# Shaping a nanobody against a RelE/ParE family toxin

A tryptophan on a strand stood out in the largely helical binding site of this target, a type II toxin-antitoxin system RelE/ParE family toxin from Mucilaginibacter. The binder was a nanobody of 119 residues. All structures were modeled, so every effect on binding is a prediction, not a measurement.

Target sequence: MDEFEIFWSDEARKTFVEVIEYLEYKWTIKEINDFISRTDSILIKIRTNPFLFQQHKNDPSIRQAVLHPNVSLLYRVTDDQKIIFLLTFWDNRQDSERLKIE

Starting nanobody: QVQLVESGGGLVQPGGSLRLSCAASGSSFDFFLMGWYRQAPGEQRESVASMFSKGLADYADSVKGRFTISRDNAKNTVALQMNSLKPEDTAVYYCHANSVDSSGAPKYWGQGTQVTVSS

Modelled complex:
Amino acid sequence: MDEFEIFWSDEARKTFVEVIEYLEYKWTIKEINDFISRTDSILIKIRTNPFLFQQHKNDPSIRQAVLHPNVSLLYRVTDDQKIIFLLTFWDNRQDSERLKIE
Amino acid sequence: QVQLVESGGGLVQPGGSLRLSCAASGSSFDFFLMGWYRQAPGEQRESVASMFSKGLADYADSVKGRFTISRDNAKNTVALQMNSLKPEDTAVYYCHANSVDSSGAPKYWGQGTQVTVSS
Repeated sequence: MDEFEIFWSDEARKTFVEVIEYLEYKWTIKEINDFISRTDSILIKIRTNPFLFQQHKNDPSIRQAVLHPNVSLLYRVTDDQKIIFLLTFWDNRQDSERLKIE
Repeated sequence: QVQLVESGGGLVQPGGSLRLSCAASGSSFDFFLMGWYRQAPGEQRESVASMFSKGLADYADSVKGRFTISRDNAKNTVALQMNSLKPEDTAVYYCHANSVDSSGAPKYWGQGTQVTVSS
């Protein structure tokens, strides 16, 4: 079975680092390491099953993976090209207004 | 490409001190995590100390109180101050860093620097 290729958008790269930096003020080292490990595990899963997680709004090409109760990953699936494009990491306690990708 | 280069290893007597340094070179990047692992002959590589970009640090139980990790984010360097060294600290010490790029969150490793604690 072919795996999808994962690409990180500039926004996803920026927001991943920002989430980690925010968590340094709020969480223990163990909790941050667990978040990173969970993110890696979810990325592994979507490479072989990109439609595992729920669709976002009315765009069936966008999926939302919950990484932690307050942190989500949005990604786009391009099935014909076998590409997964990470759009943003989002912590709903920071700024839900930043999740405008329509 | 990112390269990590360690320095500061050597031979020291028990109870002595060494300071390891690691500098990252290559493309510009924000390392969200930098740290040190070590590997003694015939053993698995183990984490020694690590530090997130805002200064949150973690240490192996065996080195707490003796080793201190520090970072200079502007220079992309991480250092390990090793005090009260014991023969059990003898190992190759590897610098480690994580960043993100367009293809993922890659891990980078240095080539290692030898620390030998012996009388």

Numbering runs sequentially along each chain, not by an antibody scheme. At the start, the nanobody's CDR1 rested on target Phe16 and Ile36, CDR2 gathered around target Glu24, and CDR3 reached the tryptophan, Trp8. Each design was made from, and compared with, the best one so far, called the reference. All mutations were in the nanobody.

## 1. Phe52Ile and Ala57Gly

What Phe52Ile and Ala57Gly did to predicted binding was weaken it. In CDR2, Phe52 had lain against target Ile20, Glu24, Ile29, Ile32 and Ile36, while Ala57 only grazed Ile29. The mutant could not be placed reliably on the target. Losing the ring or loosening the loop with glycine may have been responsible.

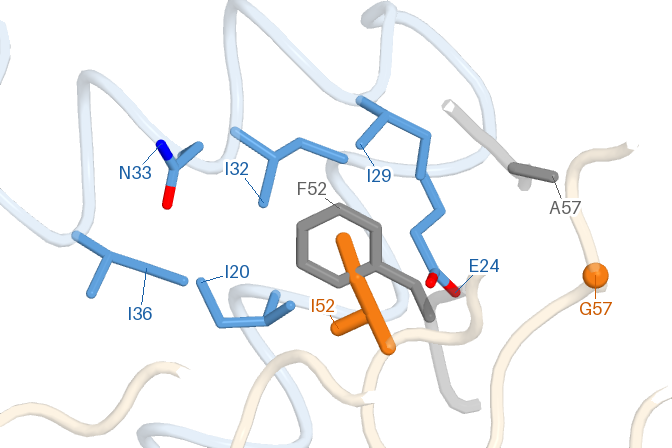
Phe52Ile and Ala57Gly near target Ile20, Ile29 and Ile36, with old side chains gray, new ones orange and target residues blue. The close-ups each come from a single predicted structure, whose polar contacts are dashed; the description keeps to bonds found in a majority of the models.

## 2. Phe52Leu

Here Phe52Leu lowered predicted binding. Again the model gave no trustworthy pose. Leucine is hydrophobic too, so the target's isoleucine patch probably favored the breadth of an aromatic ring. The starting design remained the reference.

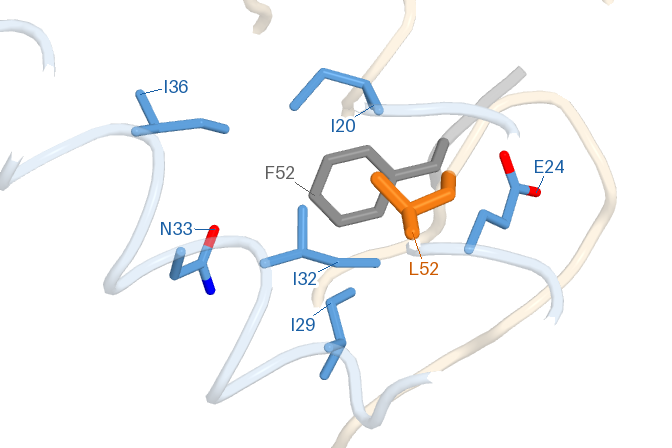
Phe52Leu beside target Ile20, Ile29, Ile32 and Ile36.

## 3. Leu33Arg

As far as predicted binding went, Leu33Arg was beneficial. The CDR1 leucine had no stable partner, whereas the longer, polar arginine hydrogen bonded to target Asn33.

The pose also shifted. Binder Ser28 gained a hydrogen bond to target Arg13, and binder Asp30 and Phe31 settled against target Val17 and Trp8, respectively. Binder Phe32 left target Phe16, and binder Phe52 left target Glu24 and Ile29. The benefit may have come from this rearrangement as well as the new bond. This design became the reference.

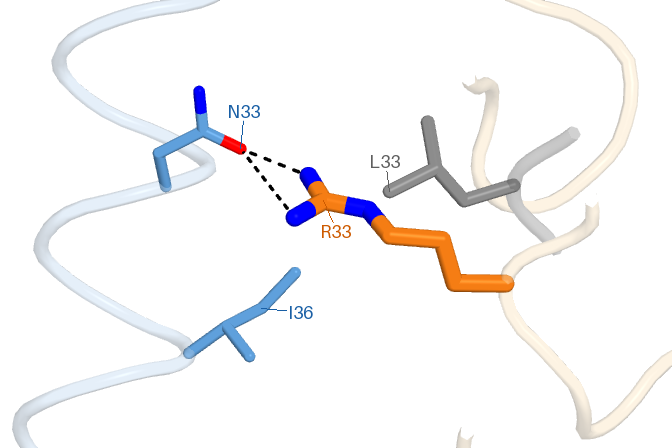
Leu33Arg beside target Asn33 and Ile36.

## 4. Phe31Leu and Gly55Arg

What Phe31Leu and Gly55Arg did to modeled binding was strengthen it. In CDR1, leucine kept the ring's contacts with target Trp8 and Arg13 but lost Phe16. In CDR2, glycine had only brushed target Glu24, while arginine lay against both Glu24 and Tyr25, an acid and a ring that plausibly suited its long, positive side chain.

Elsewhere, binder Asp30 and Val100 lost their packing against target Val17 and Thr39, and binder Leu56 lost its backbone hydrogen bond to target Glu24. Neither mutation could be credited alone, and both were carried forward.

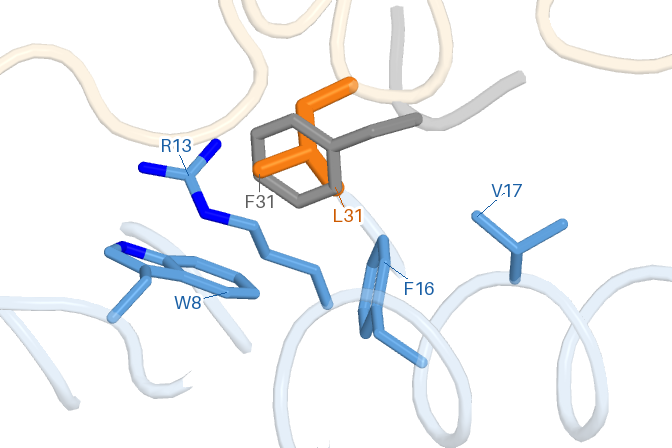
Phe31Leu among target Trp8, Arg13, Phe16 and Val17.

## 5. Ser102Asp

Here Ser102Asp sharply lowered predicted binding. This CDR3 serine had hydrogen bonded to target Asp40 through both backbone and side chain, and aspartate kept only the backbone bond. Binder Val100, Asp101 and Ser103 also lost their respective packing against target Ile36, Leu43 and Arg47. Replacing a hydroxyl donor with a negative charge beside an acid likely unsettled the loop.

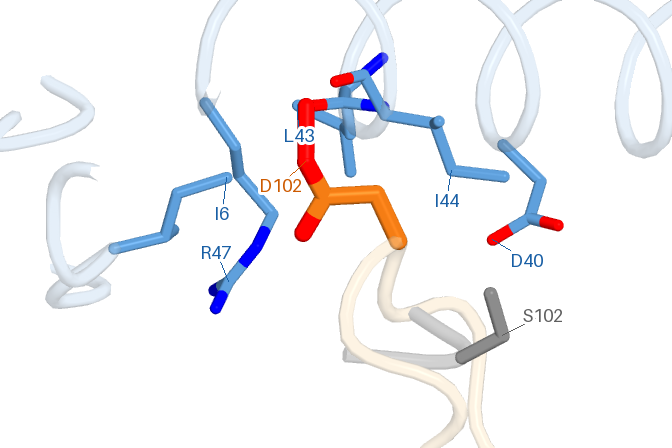
Ser102Asp near target Asp40, Leu43 and Arg47.

## 6. Phe52Leu alongside Leu31, Arg33 and Arg55

For binding the target, Phe52Leu was predicted to be detrimental in this background. The ring had been resting on target Phe16, Ile20 and Ile36, but leucine met Glu24, Ile29 and Ile32 in a shifted pose. Binder Phe29 and Asp30 gained contacts with target Arg13, including a salt bridge from Asp30. However, binder Leu31 left target Trp8 and Arg13, and binder Val100 left target Ile36. The ring apparently helped to seat the whole nanobody.

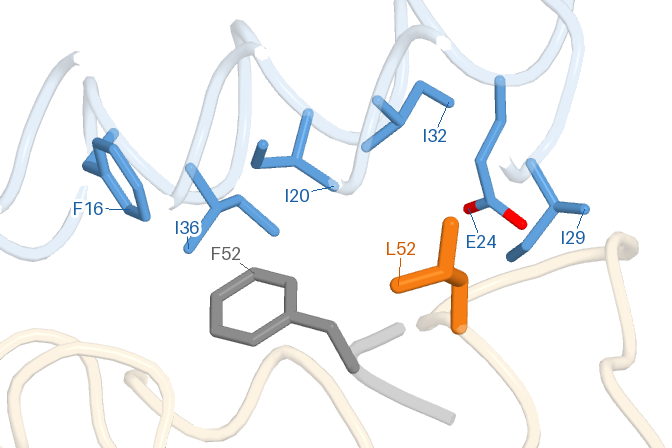
Phe52Leu with target Phe16, Ile20, Glu24, Ile29, Ile32 and Ile36.

## 7. Ala105Arg

What Ala105Arg did to computed binding was weaken it greatly. Neither side chain at this CDR3 position touched the target consistently, so the contacts did not explain the loss.

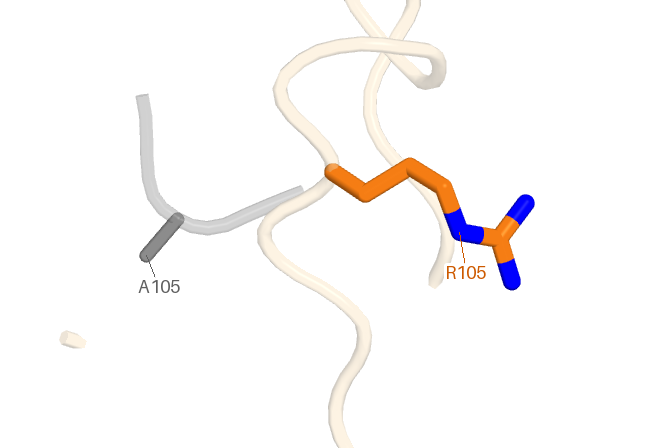
Ala105Arg, with the old binder laid onto the new pose and no target residue near enough to draw.

## 8. Phe32Tyr and Phe52Leu

Here Phe32Tyr and Phe52Leu lowered predicted binding steeply. Phe32 in CDR1 had no lasting target contact in the reference, whereas Phe52 covered target Phe16, Ile20 and Ile36. No dependable pose emerged. Phe52Leu had already been harmful alone, but the tyrosine's own effect was not isolated.

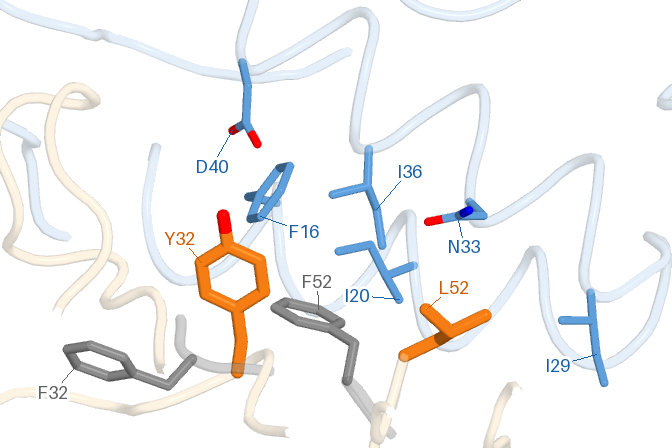
Phe32Tyr and Phe52Leu near target Phe16, Ile20, Ile36 and Asp40.

## 9. Leu31Ile

As far as modeled binding went, Leu31Ile was beneficial. Isoleucine touched target Trp8 and Arg13 as leucine had, and the new contacts appeared elsewhere. Binder Phe52 reached target Val17, binder Arg55 hydrogen bonded to the backbone of target Glu24, and binder Asp101 formed a salt bridge with target Arg47. Branching nearer the backbone may have subtly adjusted the fit of CDR1 and its neighbors. This design became the reference.

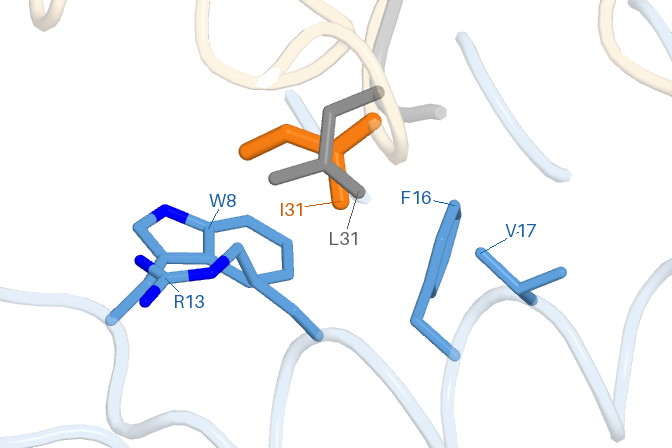
Leu31Ile among target Trp8, Arg13, Phe16 and Val17.

## 10. Phe52Tyr and Gly104His

What Phe52Tyr and Gly104His did to predicted binding was weaken it severely. Of the ring's target partners, Phe16, Val17, Ile20 and Ile36, tyrosine retained only Ile36. In CDR3, position 104 traded a faint touch on target Arg47 for one on Ile6. Binder Leu56 regained its backbone bond to target Glu24, but binder Asp101 lost its salt bridge. A hydroxyl may have suited the nonpolar patch poorly, though histidine could also have contributed.

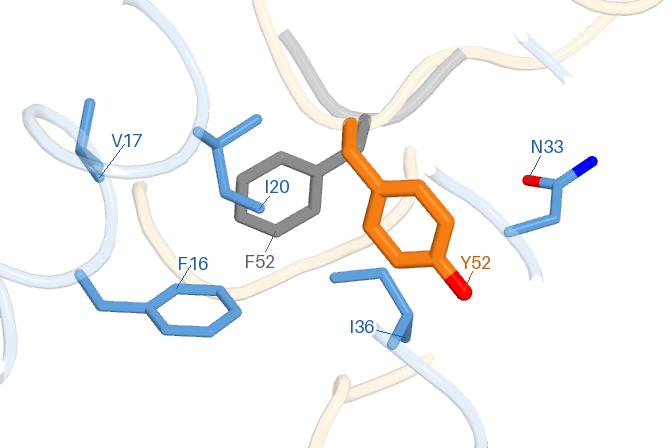
Phe52Tyr beside target Phe16, Val17, Ile20 and Ile36.

## 11. Ile31Tyr and Ala57Val

Here Ile31Tyr and Ala57Val greatly lowered computed binding. Ile31 had sat against target Trp8 and Arg13, and Ala57 had skimmed target Ile29. Both replacements added bulk, so crowding was possible, but the mutant's placement was too uncertain to show it.

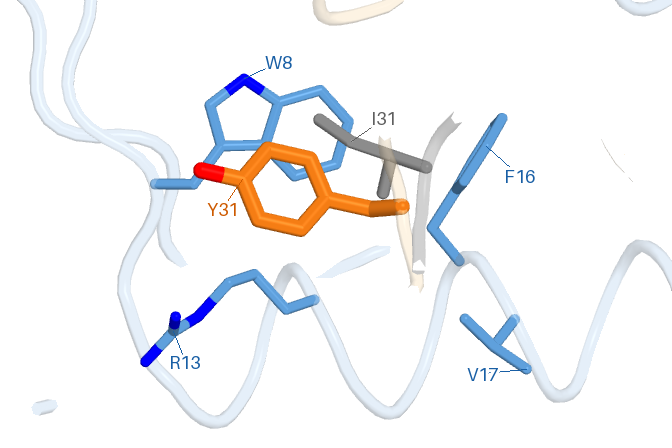
Ile31Tyr among target Trp8, Arg13, Phe16 and Val17.

## 12. Leu56Tyr and Asp101Ser

For predicted binding, Leu56Tyr with Asp101Ser was highly detrimental. In CDR2, tyrosine kept leucine's contacts with target Glu24 and Ile29. In CDR3, Asp101 had hydrogen bonded to target Trp8, packed against Trp8 and Leu43, and paired with Arg47, despite the like charge of target Asp40 nearby. Serine made only a backbone bond to Trp8.

Binder Asp30 gained packing and a salt bridge with target Arg13, but binder Ile31 left that arginine, binder Phe52 left target Val17, and binder Arg55 lost its hydrogen bond. Removing the well-connected aspartate seemed the likelier cause, although it was not tested alone.

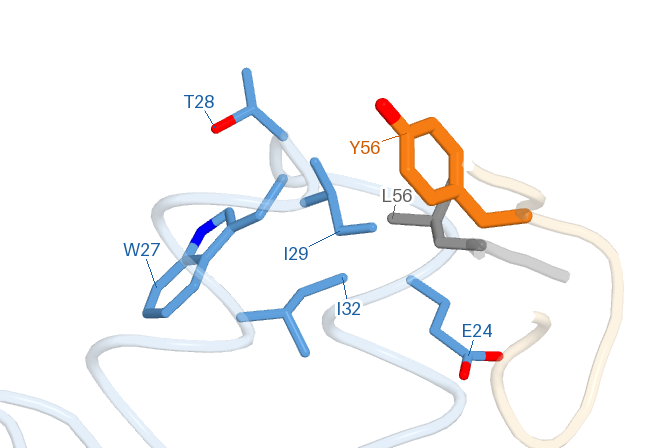
Leu56Tyr near target Glu24, Trp27 and Ile29.

## 13. Ser103Asp

What Ser103Asp did to modeled binding was weaken it markedly. The CDR3 serine had leaned on target Arg47, and aspartate kept that contact while adding a salt bridge. Binder Asp101 was no longer close to target Asp40, and binder Phe52 lost target Val17. These mostly favorable-looking changes did not account for so large a drop.

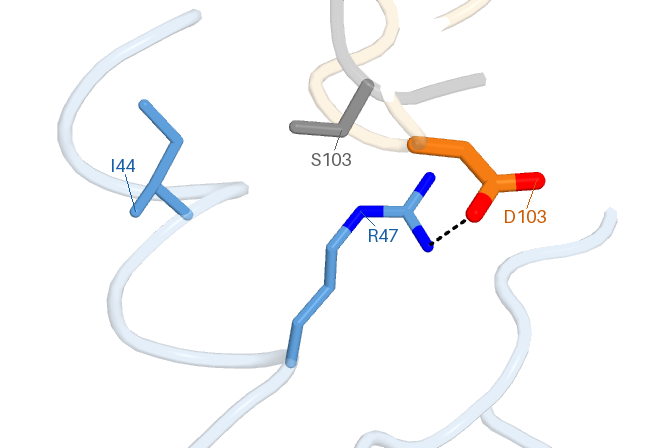
Ser103Asp beside target Ile44 and Arg47.

## 14. Arg55Ser

Here Arg55Ser lowered predicted binding substantially. Arginine had stretched along target Glu24 and Tyr25 and bonded to the Glu24 backbone. Serine still touched and hydrogen bonded to Glu24, but lost Tyr25. Binder Asp58 also lost a hydrogen bond to target Asn33, and binder Asp101 its salt bridge. Arginine's reach and charge probably mattered at this acidic spot.

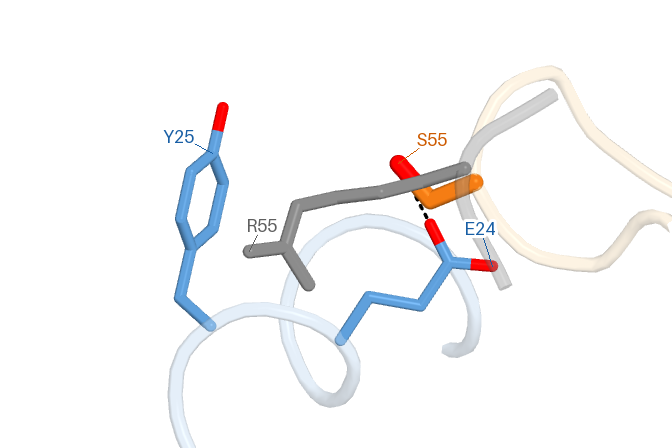
Arg55Ser beside target Glu24 and Tyr25.

## 15. Ser102His and Ser103Thr

As far as computed binding went, Ser102His with Ser103Thr was strongly detrimental. Histidine held only the backbone bond to target Asp40, while threonine stayed against target Arg47. Binder Leu56 recovered its backbone bond to target Glu24, but binder Phe52 lost target Val17 and binder Asp101 its salt bridge. The missing hydroxyl at 102 was a plausible cause, though the two effects could not be separated.

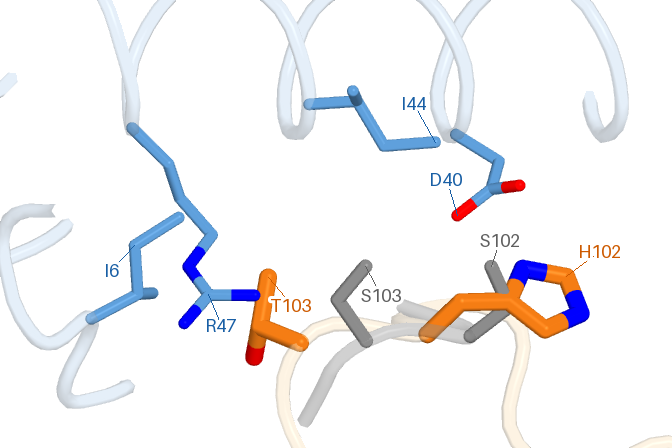
Ser102His and Ser103Thr near target Asp40, Ile44 and Arg47.

## 16. Ser102Glu

What Ser102Glu did to predicted binding was weaken it drastically. Glutamate made neither of serine's hydrogen bonds and scarcely met target Asp40. Binder Phe52 and Ser103 lost target Val17 and Arg47, respectively. Repulsion may have contributed, but every replacement at 102 was larger and lost the side-chain bond, suggesting a need for a small donor.

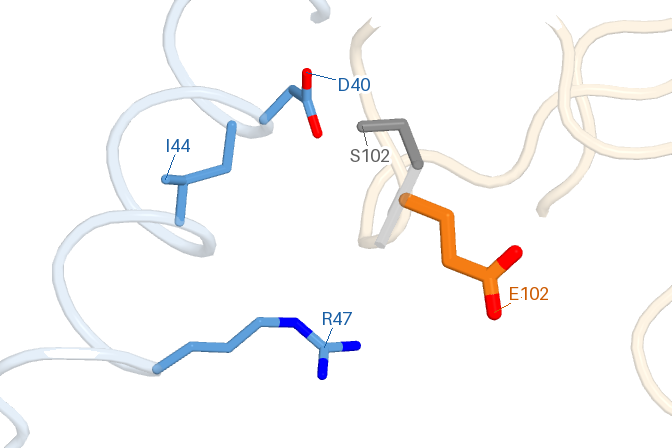
Ser102Glu near target Asp40, Ile44 and Arg47.

## What this target wanted from a binder

Design 9 was the best overall, differing from the start by Phe31Ile, Leu33Arg and Gly55Arg. Its predicted binding was far better than the starting nanobody's, and its interface was modeled with confidence.

Final nanobody: QVQLVESGGGLVQPGGSLRLSCAASGSSFDIFRMGWYRQAPGEQRESVASMFSKRLADYADSVKGRFTISRDNAKNTVALQMNSLKPEDTAVYYCHANSVDSSGAPKYWGQGTQVTVSS

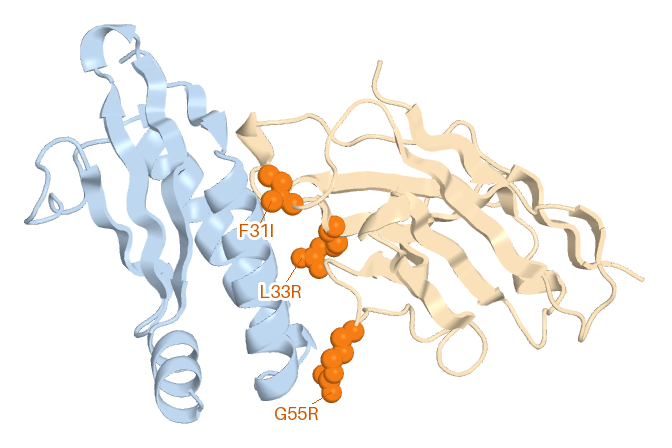
The final complex, with the target pale blue, the binder pale orange and the side chains that differ from the start as orange spheres.

The predictions favored a hydrophobic center with well-fitted polar contacts around it. At the center, they favored phenylalanine at binder position 52, against target Phe16, Val17, Ile20 and Ile36, and isoleucine at 31, against target Trp8 and Arg13. Binder Leu56 and Val100 supplied further packing.

Around these, they favored arginine at 33 to reach target Asn33, arginine at 55 along target Glu24 and Tyr25, and a small hydroxyl donor, serine, at 102 facing target Asp40. They also supported keeping binder Ser103 and, less certainly, Asp101 beside target Arg47.

The predictions argued against leucine at 52, serine at 55, acids at 102 or 103, and arginine at 105. Isoleucine or tyrosine at 52 and tyrosine at 31 were also disfavored, though only as parts of paired mutations. Overall, they favored preserving the packing of binder Phe52 and the hydrogen bonds of CDR3 over adding a salt bridge at their expense.